Client: The target is the beta-lactamase hydrolase-like protein from Hyphomicrobium: MHPIRPISDSVAISGWLDEEDFAEVKSLGFDKVINFRPDNEARDQIPSTEAEAAAHRSGLDYVQIPVTRQDLFKDDVVDLAAKEFASGGRTLAYCASGQRAAIVWAAATARSHPVDEVLSTVGAGGFDLRLIRDDLEAQAHRGEG

The starting minibinder is: SDRGALEGWLATFRDDMDLIRDKFIEKVRRLIESEGSGTFRRLAREILDILEFYRRTLEKNRRELERILEKILRQ

A model of the two together, with the target as the first chain:
């Protein structure tokens, strides 16, 4: 299983999960998984339907929010992710490397937290997102908090 | 496993390089469009910052691959 990188009290991020990893994710105290990968992104990738079944067998809630590099900051993506990150419990979010999950978490969080705080938080989790500061500032203007 | 570590490294490397490439293209295009405006010099400085970010990211990726390969070679 790829490294799990804590970002906040309620959210951690990782690279992809294989079918057998969902039981381990549950044993680590997570309640929910968000899969940010579109299906068929890699040859050996389990489809979202199989990931969902594995999550449910392990007692995890599951949602897929497929995101590409072109979709990272679209309002419908960020809105849905913000809702799912806020819906309670400890959440593991994943994509191929975790980078897209981290970016979407940062975009959602920048709507209600200062961008410097968001960058510091994901940076402590191992994701240096300073390149997207201007995109995060745009999110902060959308969410007045 | 060693295969899993290498596949994870490759996914990270690919995503890091894709992010950097996309930001270079974005910023260079904006620099071209901004010639003669008040943002031209700022965008040029931002591109220099991307170059330094690229250097640091590549070094991080290199160290991690070395760690994985050294582990493999000790087996």
């Amino acid at each position: 299983m790829h490294p799990i990188r804590p970002i906040s009290d309620s959210v951690a991020i990782s690279g992809w999960l294989d079918e057998e990893d969902f039981a381990e994710v549950k044993s680590l105290g997570f309640d929910k998984v968000i899969n940010f990968r579109p299906d068929n992104e890699a040859r050996d990738q389990i489809p979202s339907t199989e990931a969902e079944a594995a999550a449910h067998r392990s007692g995890l809630d599951y949602v897929q929010i497929p995101v590409t590099r072109q979709d990272l900051f679209k309002d419908d993506v960020v809105d849905l992710a913000a809702k799912e990150f806020a819906s309670g419990g400890r959440t593991l979010a994943y994509c191929a490397s975790g980078q897209r999950a981290a970016i979407v978490w940062a975009a959602a969080t920048a709507r209600s937290h200062p961008v410097d705080e968001v960058l510091s938080t994901v940076g402590a989790g191992g994701f240096d997102l300073r390149l997207i500061r201007d995109d995060l500032e745009a999110q902060a203007h959308r969410g007045e908090g | 496993s060693d295969r899993g570590a290498l596949e994870g490294w490759l996914a990270t490397f690919r995503d890091d390089m894709d992010l950097i490439r996309d930001k270079f293209i974005e910023k260079v295009r904006r620099l071209i469009e901004s010639e003669g405006s008040g943002t031209f010099r700022r965008l040029a400085r931002e591109i220099l910052d991307i170059l330094e970010f690229y250097r640091r990211t590549l070094e991080k990726n290199r160290r991690e691959l070395e760690r994985i390969l050294e582990k493999i070679l000790r087996q």

Consultant: Every structure and binding outcome discussed here is computed rather than measured.

Client: The first mutant is G4R, in the binder's first helix, where G4 only grazes target H2. What is the impact on binding strength?

Consultant: Predicted binding strength increases. R4 rests against target M1 and H2 and forms salt bridges with target D18 and D21. Its long, positive side chain probably helps by reaching an acidic patch that glycine cannot. G4R is carried forward.

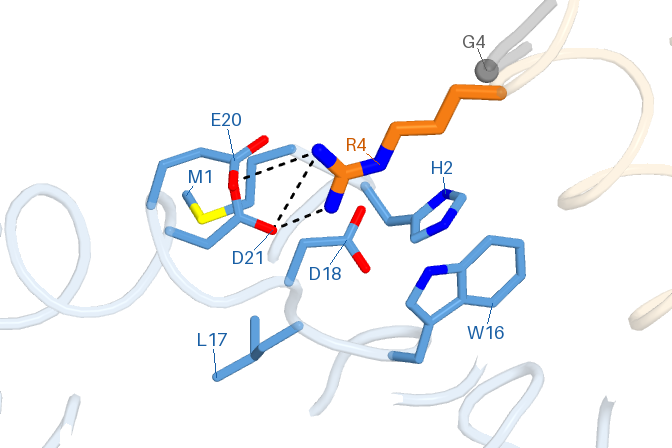
G4R, with the old residue in gray, the new one in orange and target residues, including M1, H2, D18 and D21, in blue. In every panel, a dashed line is a polar contact in that particular model; the text goes by what most predictions agree on, which may be fewer bonds.

Client: Binder E7 lies against target W16, near target D44. In the second helix, binder R56 pairs with target D128 but sits near target R130. Does the binder bind better with E7K and R56E?

Consultant: Yes, it is predicted to bind better. K7 keeps the W16 contact and forms a salt bridge with D44, while E56 pairs with R130 but lies near the like-charged D128. Binder F53 gains contact with R130, and binder R3 loses its bridge to D44. Turning repulsion into attraction at position 7 plausibly helps, but the two substitutions cannot be credited separately. Both join G4R in the best design so far.

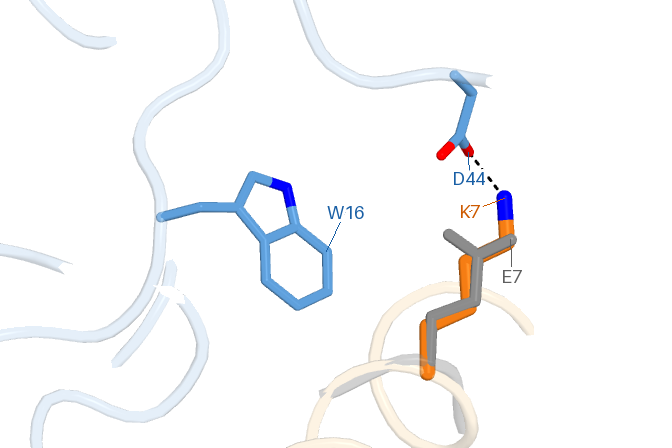
E7K beside target W16 and D44.

Client: Binder K27 forms a salt bridge with target D134, and binder F53 covers target D128, R130 and L131. Does the mutant with K27H and F53D bind more tightly than the best design so far?

Consultant: No; predicted binding is far weaker, with no reliable placement on the target. Histidine is mostly neutral, and aspartate replaces an aromatic surface with a negative charge near D128. Either could be responsible, and neither is kept.

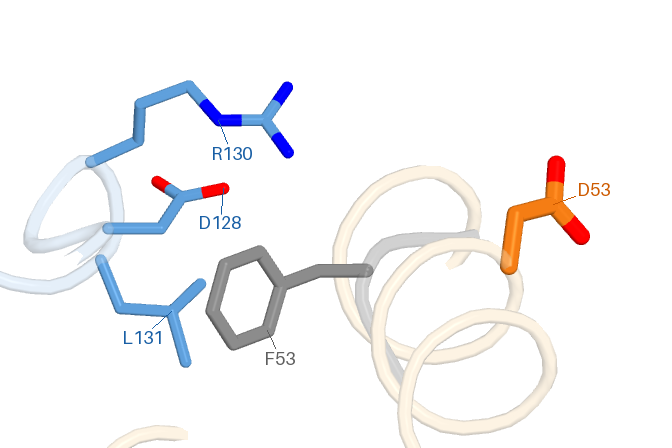
F53D overlaid on the earlier design's pose, with target D128, R130 and L131.

Client: Binder G8 lightly brushes target H2 and W16, while N61 in the second helix has no consistent target contact. Do G8Y and N61H hurt binding?

Consultant: Yes, they hurt predicted binding badly, and no convincing complex emerges. Glycine may let the first helix approach W16 closely, leaving no room for tyrosine, although N61H could contribute. Both are dropped.

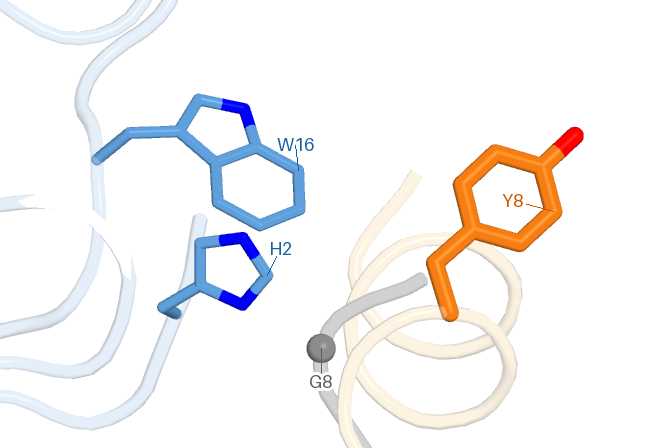
G8Y overlaid on the earlier design's pose, with target H2 and W16.

Client: Binder A11 sits against target A96, and binder I72 makes no lasting target contact. True or false: the mutant with A11Y and I72M binds less tightly than the best design so far.

Consultant: True, it is predicted to bind much less tightly, and its position is uncertain. Crowding from a large ring in alanine's place seems the likelier cause, though that substitution is not isolated. Neither is kept.

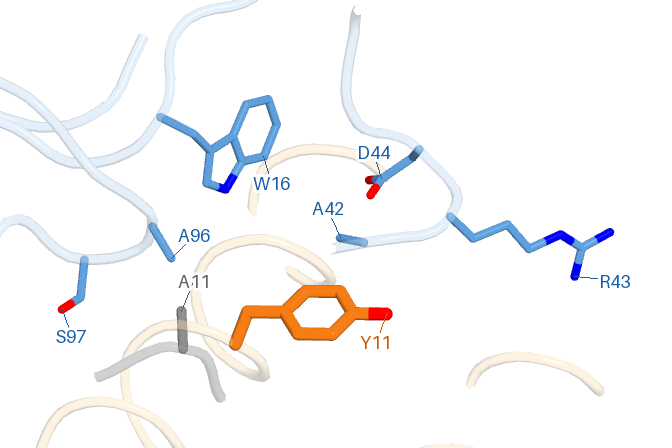
A11Y among target residues including W16, D44, A96 and S97.

Client: Binder R4 touches target M1 and bridges target D18 and D21, while binder E56 pairs with target R130. How do R4K and E56D look for binding?

Consultant: Poor; modelled binding deteriorates sharply, with no dependable arrangement. Both charges are preserved, so geometry probably matters. Lysine lacks arginine's broad hydrogen-bonding tip, and aspartate has less reach than glutamate. R4 and E56 stay.

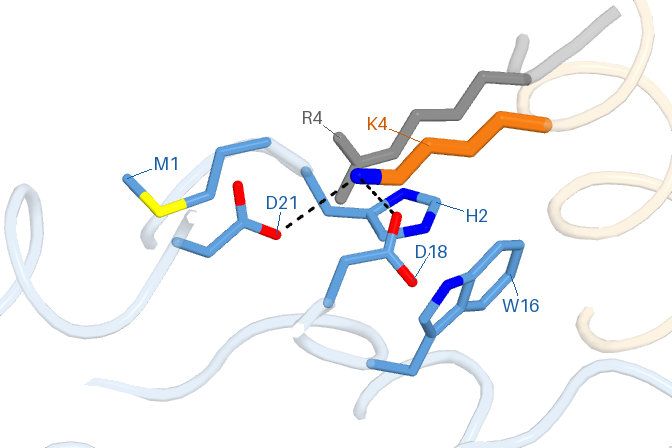
R4K with target M1, H2, W16, D18 and D21.

Client: Binder K27 pairs with target D134, and binder I50 just reaches target L131. What impact do K27G and I50V have on binding strength?

Consultant: Predicted binding strength is essentially unaffected, so neither is adopted. G27 loses the salt bridge, while V50 settles against L131. The bridge appears dispensable, unless valine compensates for it. That also casts more suspicion on F53D in the earlier pair.

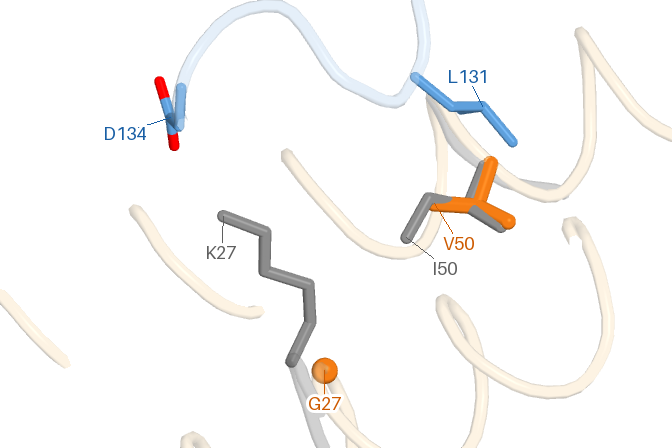
I50V and K27G with target L131 and D134.

Client: Binder K7 contacts target W16 and D44, and its neighbour G8 skims target H2 and W16. Does the binder bind better with K7I and G8W?

Consultant: No, the prediction is far worse and gives no trustworthy binding mode. Isoleucine cannot form the salt bridge, and tryptophan may crowd the target. Both mutants with a ring at position 8 fare poorly, but each carries a second substitution. K7 and G8 remain.

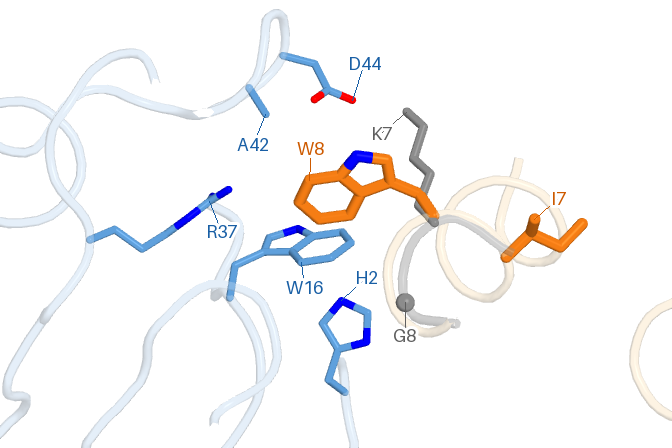
G8W and K7I overlaid on the earlier design's pose, with target residues including H2, W16 and D44.

Client: Further along the first helix, L19 touches target Q99, while K23 lies across target L131 and I132 and pairs with target D135. Does the mutant with L19I and K23E bind more tightly than the best design so far?

Consultant: No; binding is expected to be much weaker, and the binder has no clear placement. Glutamate would put a negative charge near D135, while isoleucine branches closer to the backbone than leucine and may fit differently. Both are set aside.

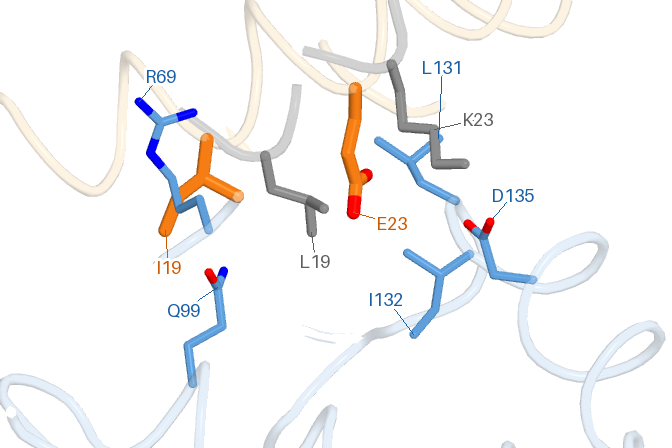
K23E and L19I overlaid on the earlier design's pose, with target residues including Q99, L131, I132 and D135.

Client: Binder D15 hydrogen-bonds to target S97 and has a backbone hydrogen bond with target Q99. Binder K7 contacts target W16 and D44. Do K7I and D15Y hurt binding?

Consultant: Yes, they severely hurt computed binding, leaving the complex unresolved. Tyrosine probably cannot reproduce aspartate's compact hydrogen bonding. However, K7I appears in both this mutant and an earlier poor one, so it could account for the loss itself. Neither is retained.

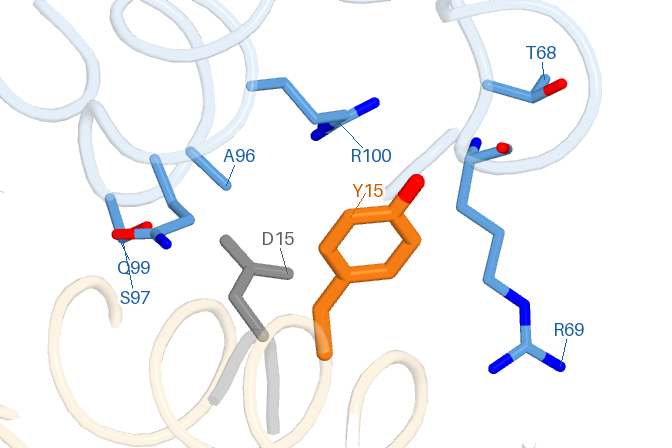
D15Y among target residues including R69, S97 and Q99.

Client: Binder D18 rests against target R69 and forms a salt bridge with it. True or false: the D18E mutant binds less tightly than the best design so far.

Consultant: False; predicted binding is roughly equal. E18 keeps both interactions, probably because the flexible arginine accommodates a longer acid. With no clear gain, the binder keeps D18.

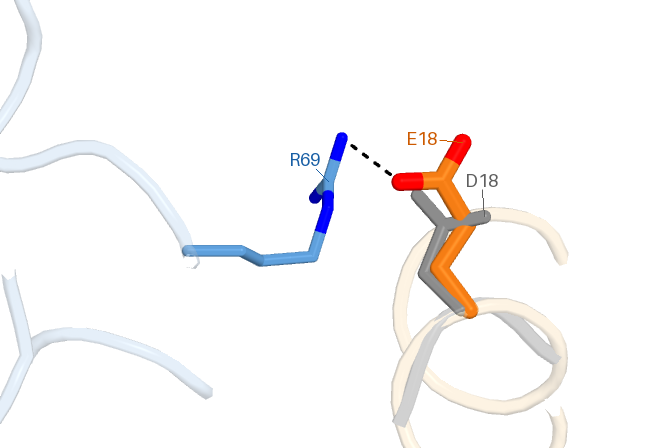
D18E beside target R69.

Client: Binder L19 leans on target Q99. How does L19V look for binding?

Consultant: Poor; predicted binding deteriorates greatly, with no credible docking. This single substitution shows that position 19 is sensitive. Valine and the earlier isoleucine both branch next to the backbone and favor helices less than leucine, so shape or helix stability may be the cause. L19 stays.

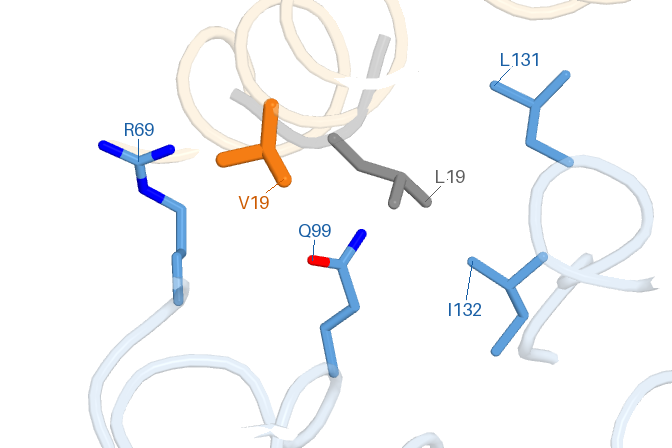
L19V overlaid on the earlier design's pose, with target R69, Q99, L131 and I132.

Client: Binder R21 sits near the like-charged target R69, while binder D22 forms a salt bridge with it. What is the impact of R21W and D22K on binding strength?

Consultant: Computed binding strength decreases steeply, and no reliable complex results. D22K would turn attraction to R69 into repulsion, perhaps outweighing any relief from removing R21. The bulky tryptophan may also interfere. Both are discarded.

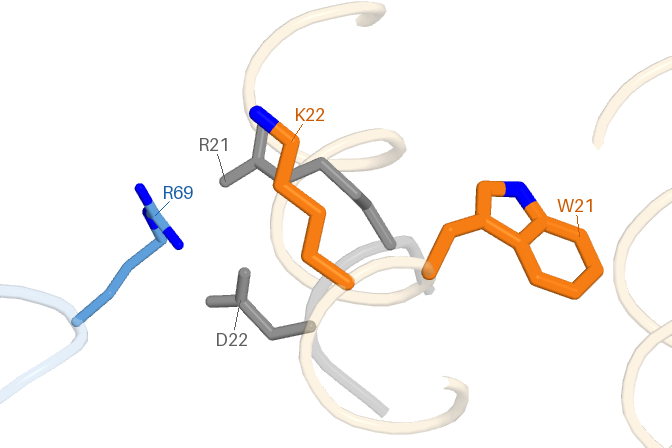
D22K and R21W overlaid on the earlier design's pose, with target R69.

Client: Binder R4 bridges target D18 and D21, and the binder's own D18 pairs with target R69. Does the binder bind better with R4K and D18Y?

Consultant: No, it is predicted to bind far worse, without a well-defined position. Tyrosine removes a negative partner for R69, and lysine may again be a poor stand-in for arginine. Their effects cannot be separated, and neither is kept.

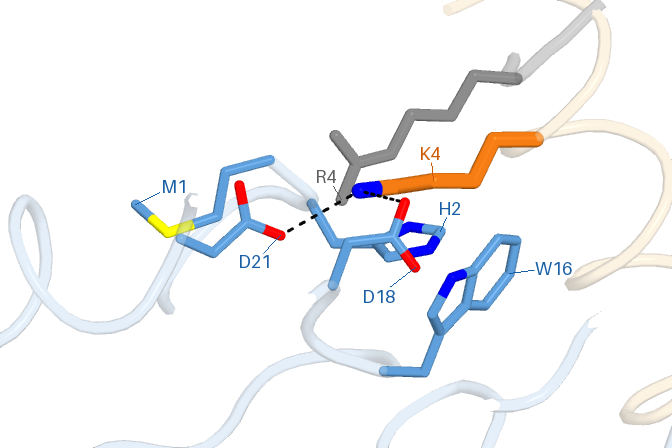
R4K near target M1, H2, W16, D18 and D21.

Client: Besides those two salt bridges, binder R4 touches target M1. Does the R4Y mutant bind more tightly than the best design so far?

Consultant: No; modelled binding is far weaker, and the placement is unreliable. Tyrosine offers bulk without positive charge. Together with the glycine and lysine results, this suggests that the acidic patch favors arginine's charge and possibly its shape. R4 remains.

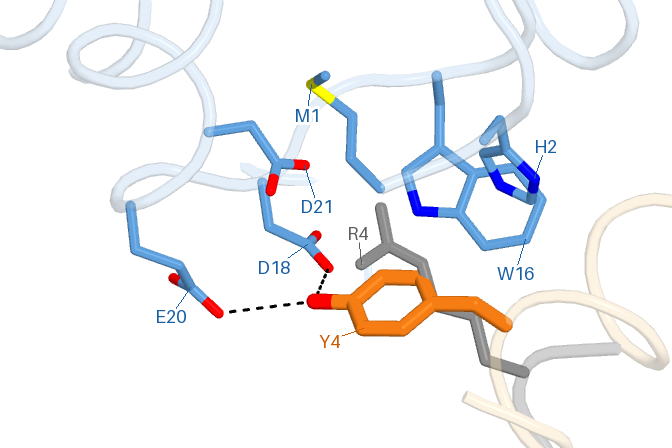
R4Y among target residues including M1, H2, D18 and D21.

Client: Binder D16 hydrogen-bonds to target Q99, and E46 in the second helix lies near the like-charged target D134. Do D16G and E46L hurt binding?

Consultant: Yes, predicted binding suffers heavily, with no convincing bound structure. Glycine removes the hydrogen-bonding side chain and may loosen the helix. Leucine should ease the repulsion, but could have costs of its own. Neither is carried forward.

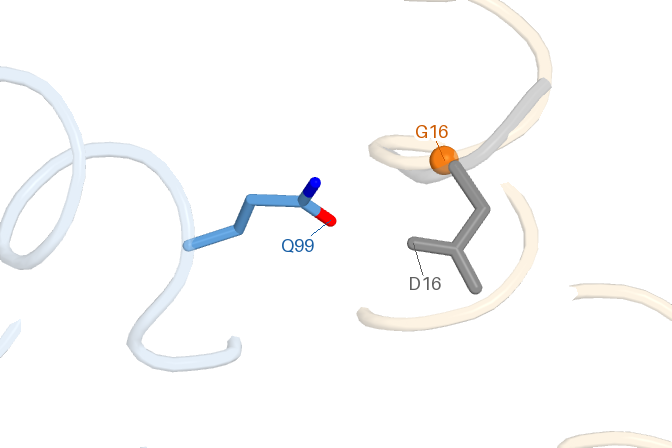
D16G beside target Q99.

Client: Binder A11 nestles against target A96. True or false: the A11S mutant binds less tightly than the best design so far.

Consultant: False; binding is predicted to be roughly equal. S11 touches target A96 and S97, while binder D18 loses its salt bridge with target R69. Serine seems small enough for a space that tyrosine may overfill, but it brings no clear gain, so A11 stays.

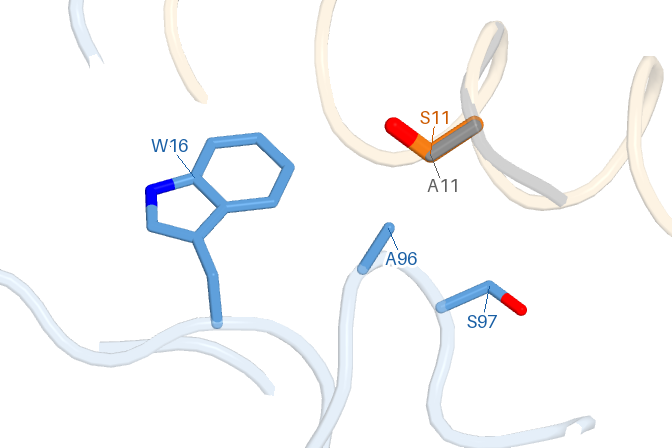
A11S with target W16, A96 and S97.

Client: Which design is best overall?

Consultant: The one carrying G4R, E7K and R56E. It has a confidently modelled interface and is predicted to bind better than the start: SDRRALKGWLATFRDDMDLIRDKFIEKVRRLIESEGSGTFRRLAREILDILEFYRETLEKNRRELERILEKILRQ

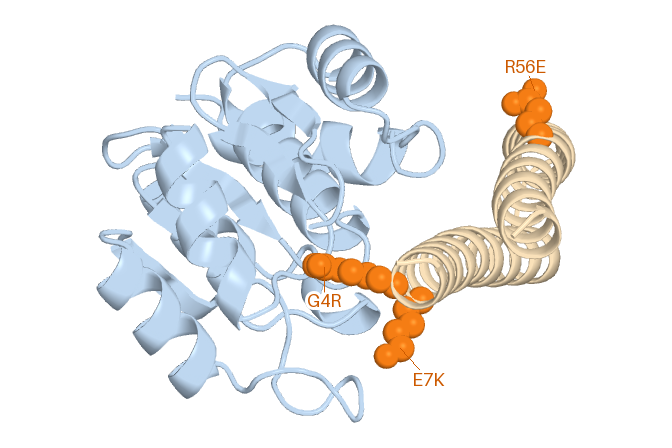
The whole final complex, with the target in pale blue, the binder in pale orange and the side chains from G4R, E7K and R56E as orange spheres.

Client: What does this target want from a binder?

Consultant: The predictions favor a first helix whose charges complement the target along its length. The clearest case is arginine at binder position 4, facing target D18 and D21. With less direct support, they favor lysine at 7 for target W16 and D44, acids at 18 and 22 for target R69, and lysine at 23 for target L131, I132 and D135. Either aspartate or glutamate serves at 18, and the lysine at 27 appears optional.

Between those charges, they favor small residues at binder positions 8 and 11, aspartates at 15 and 16 for hydrogen bonds around target S97 and Q99, and leucine at 19. On the second helix, they favor phenylalanine at 53 against target D128, R130 and L131, and glutamate at 56 beside R130.

The predictions argue most directly against tyrosine at binder position 4 and valine at 19. Paired substitutions, where blame is less certain, also warn against large rings at 8, 11, 15 and 18, reversed charges at 22 and 23, isoleucine at 7, glycine at 16 and an acid at 53. Even a substitution that preserves charge or hydrophobicity can cost predicted binding when it alters reach or shape.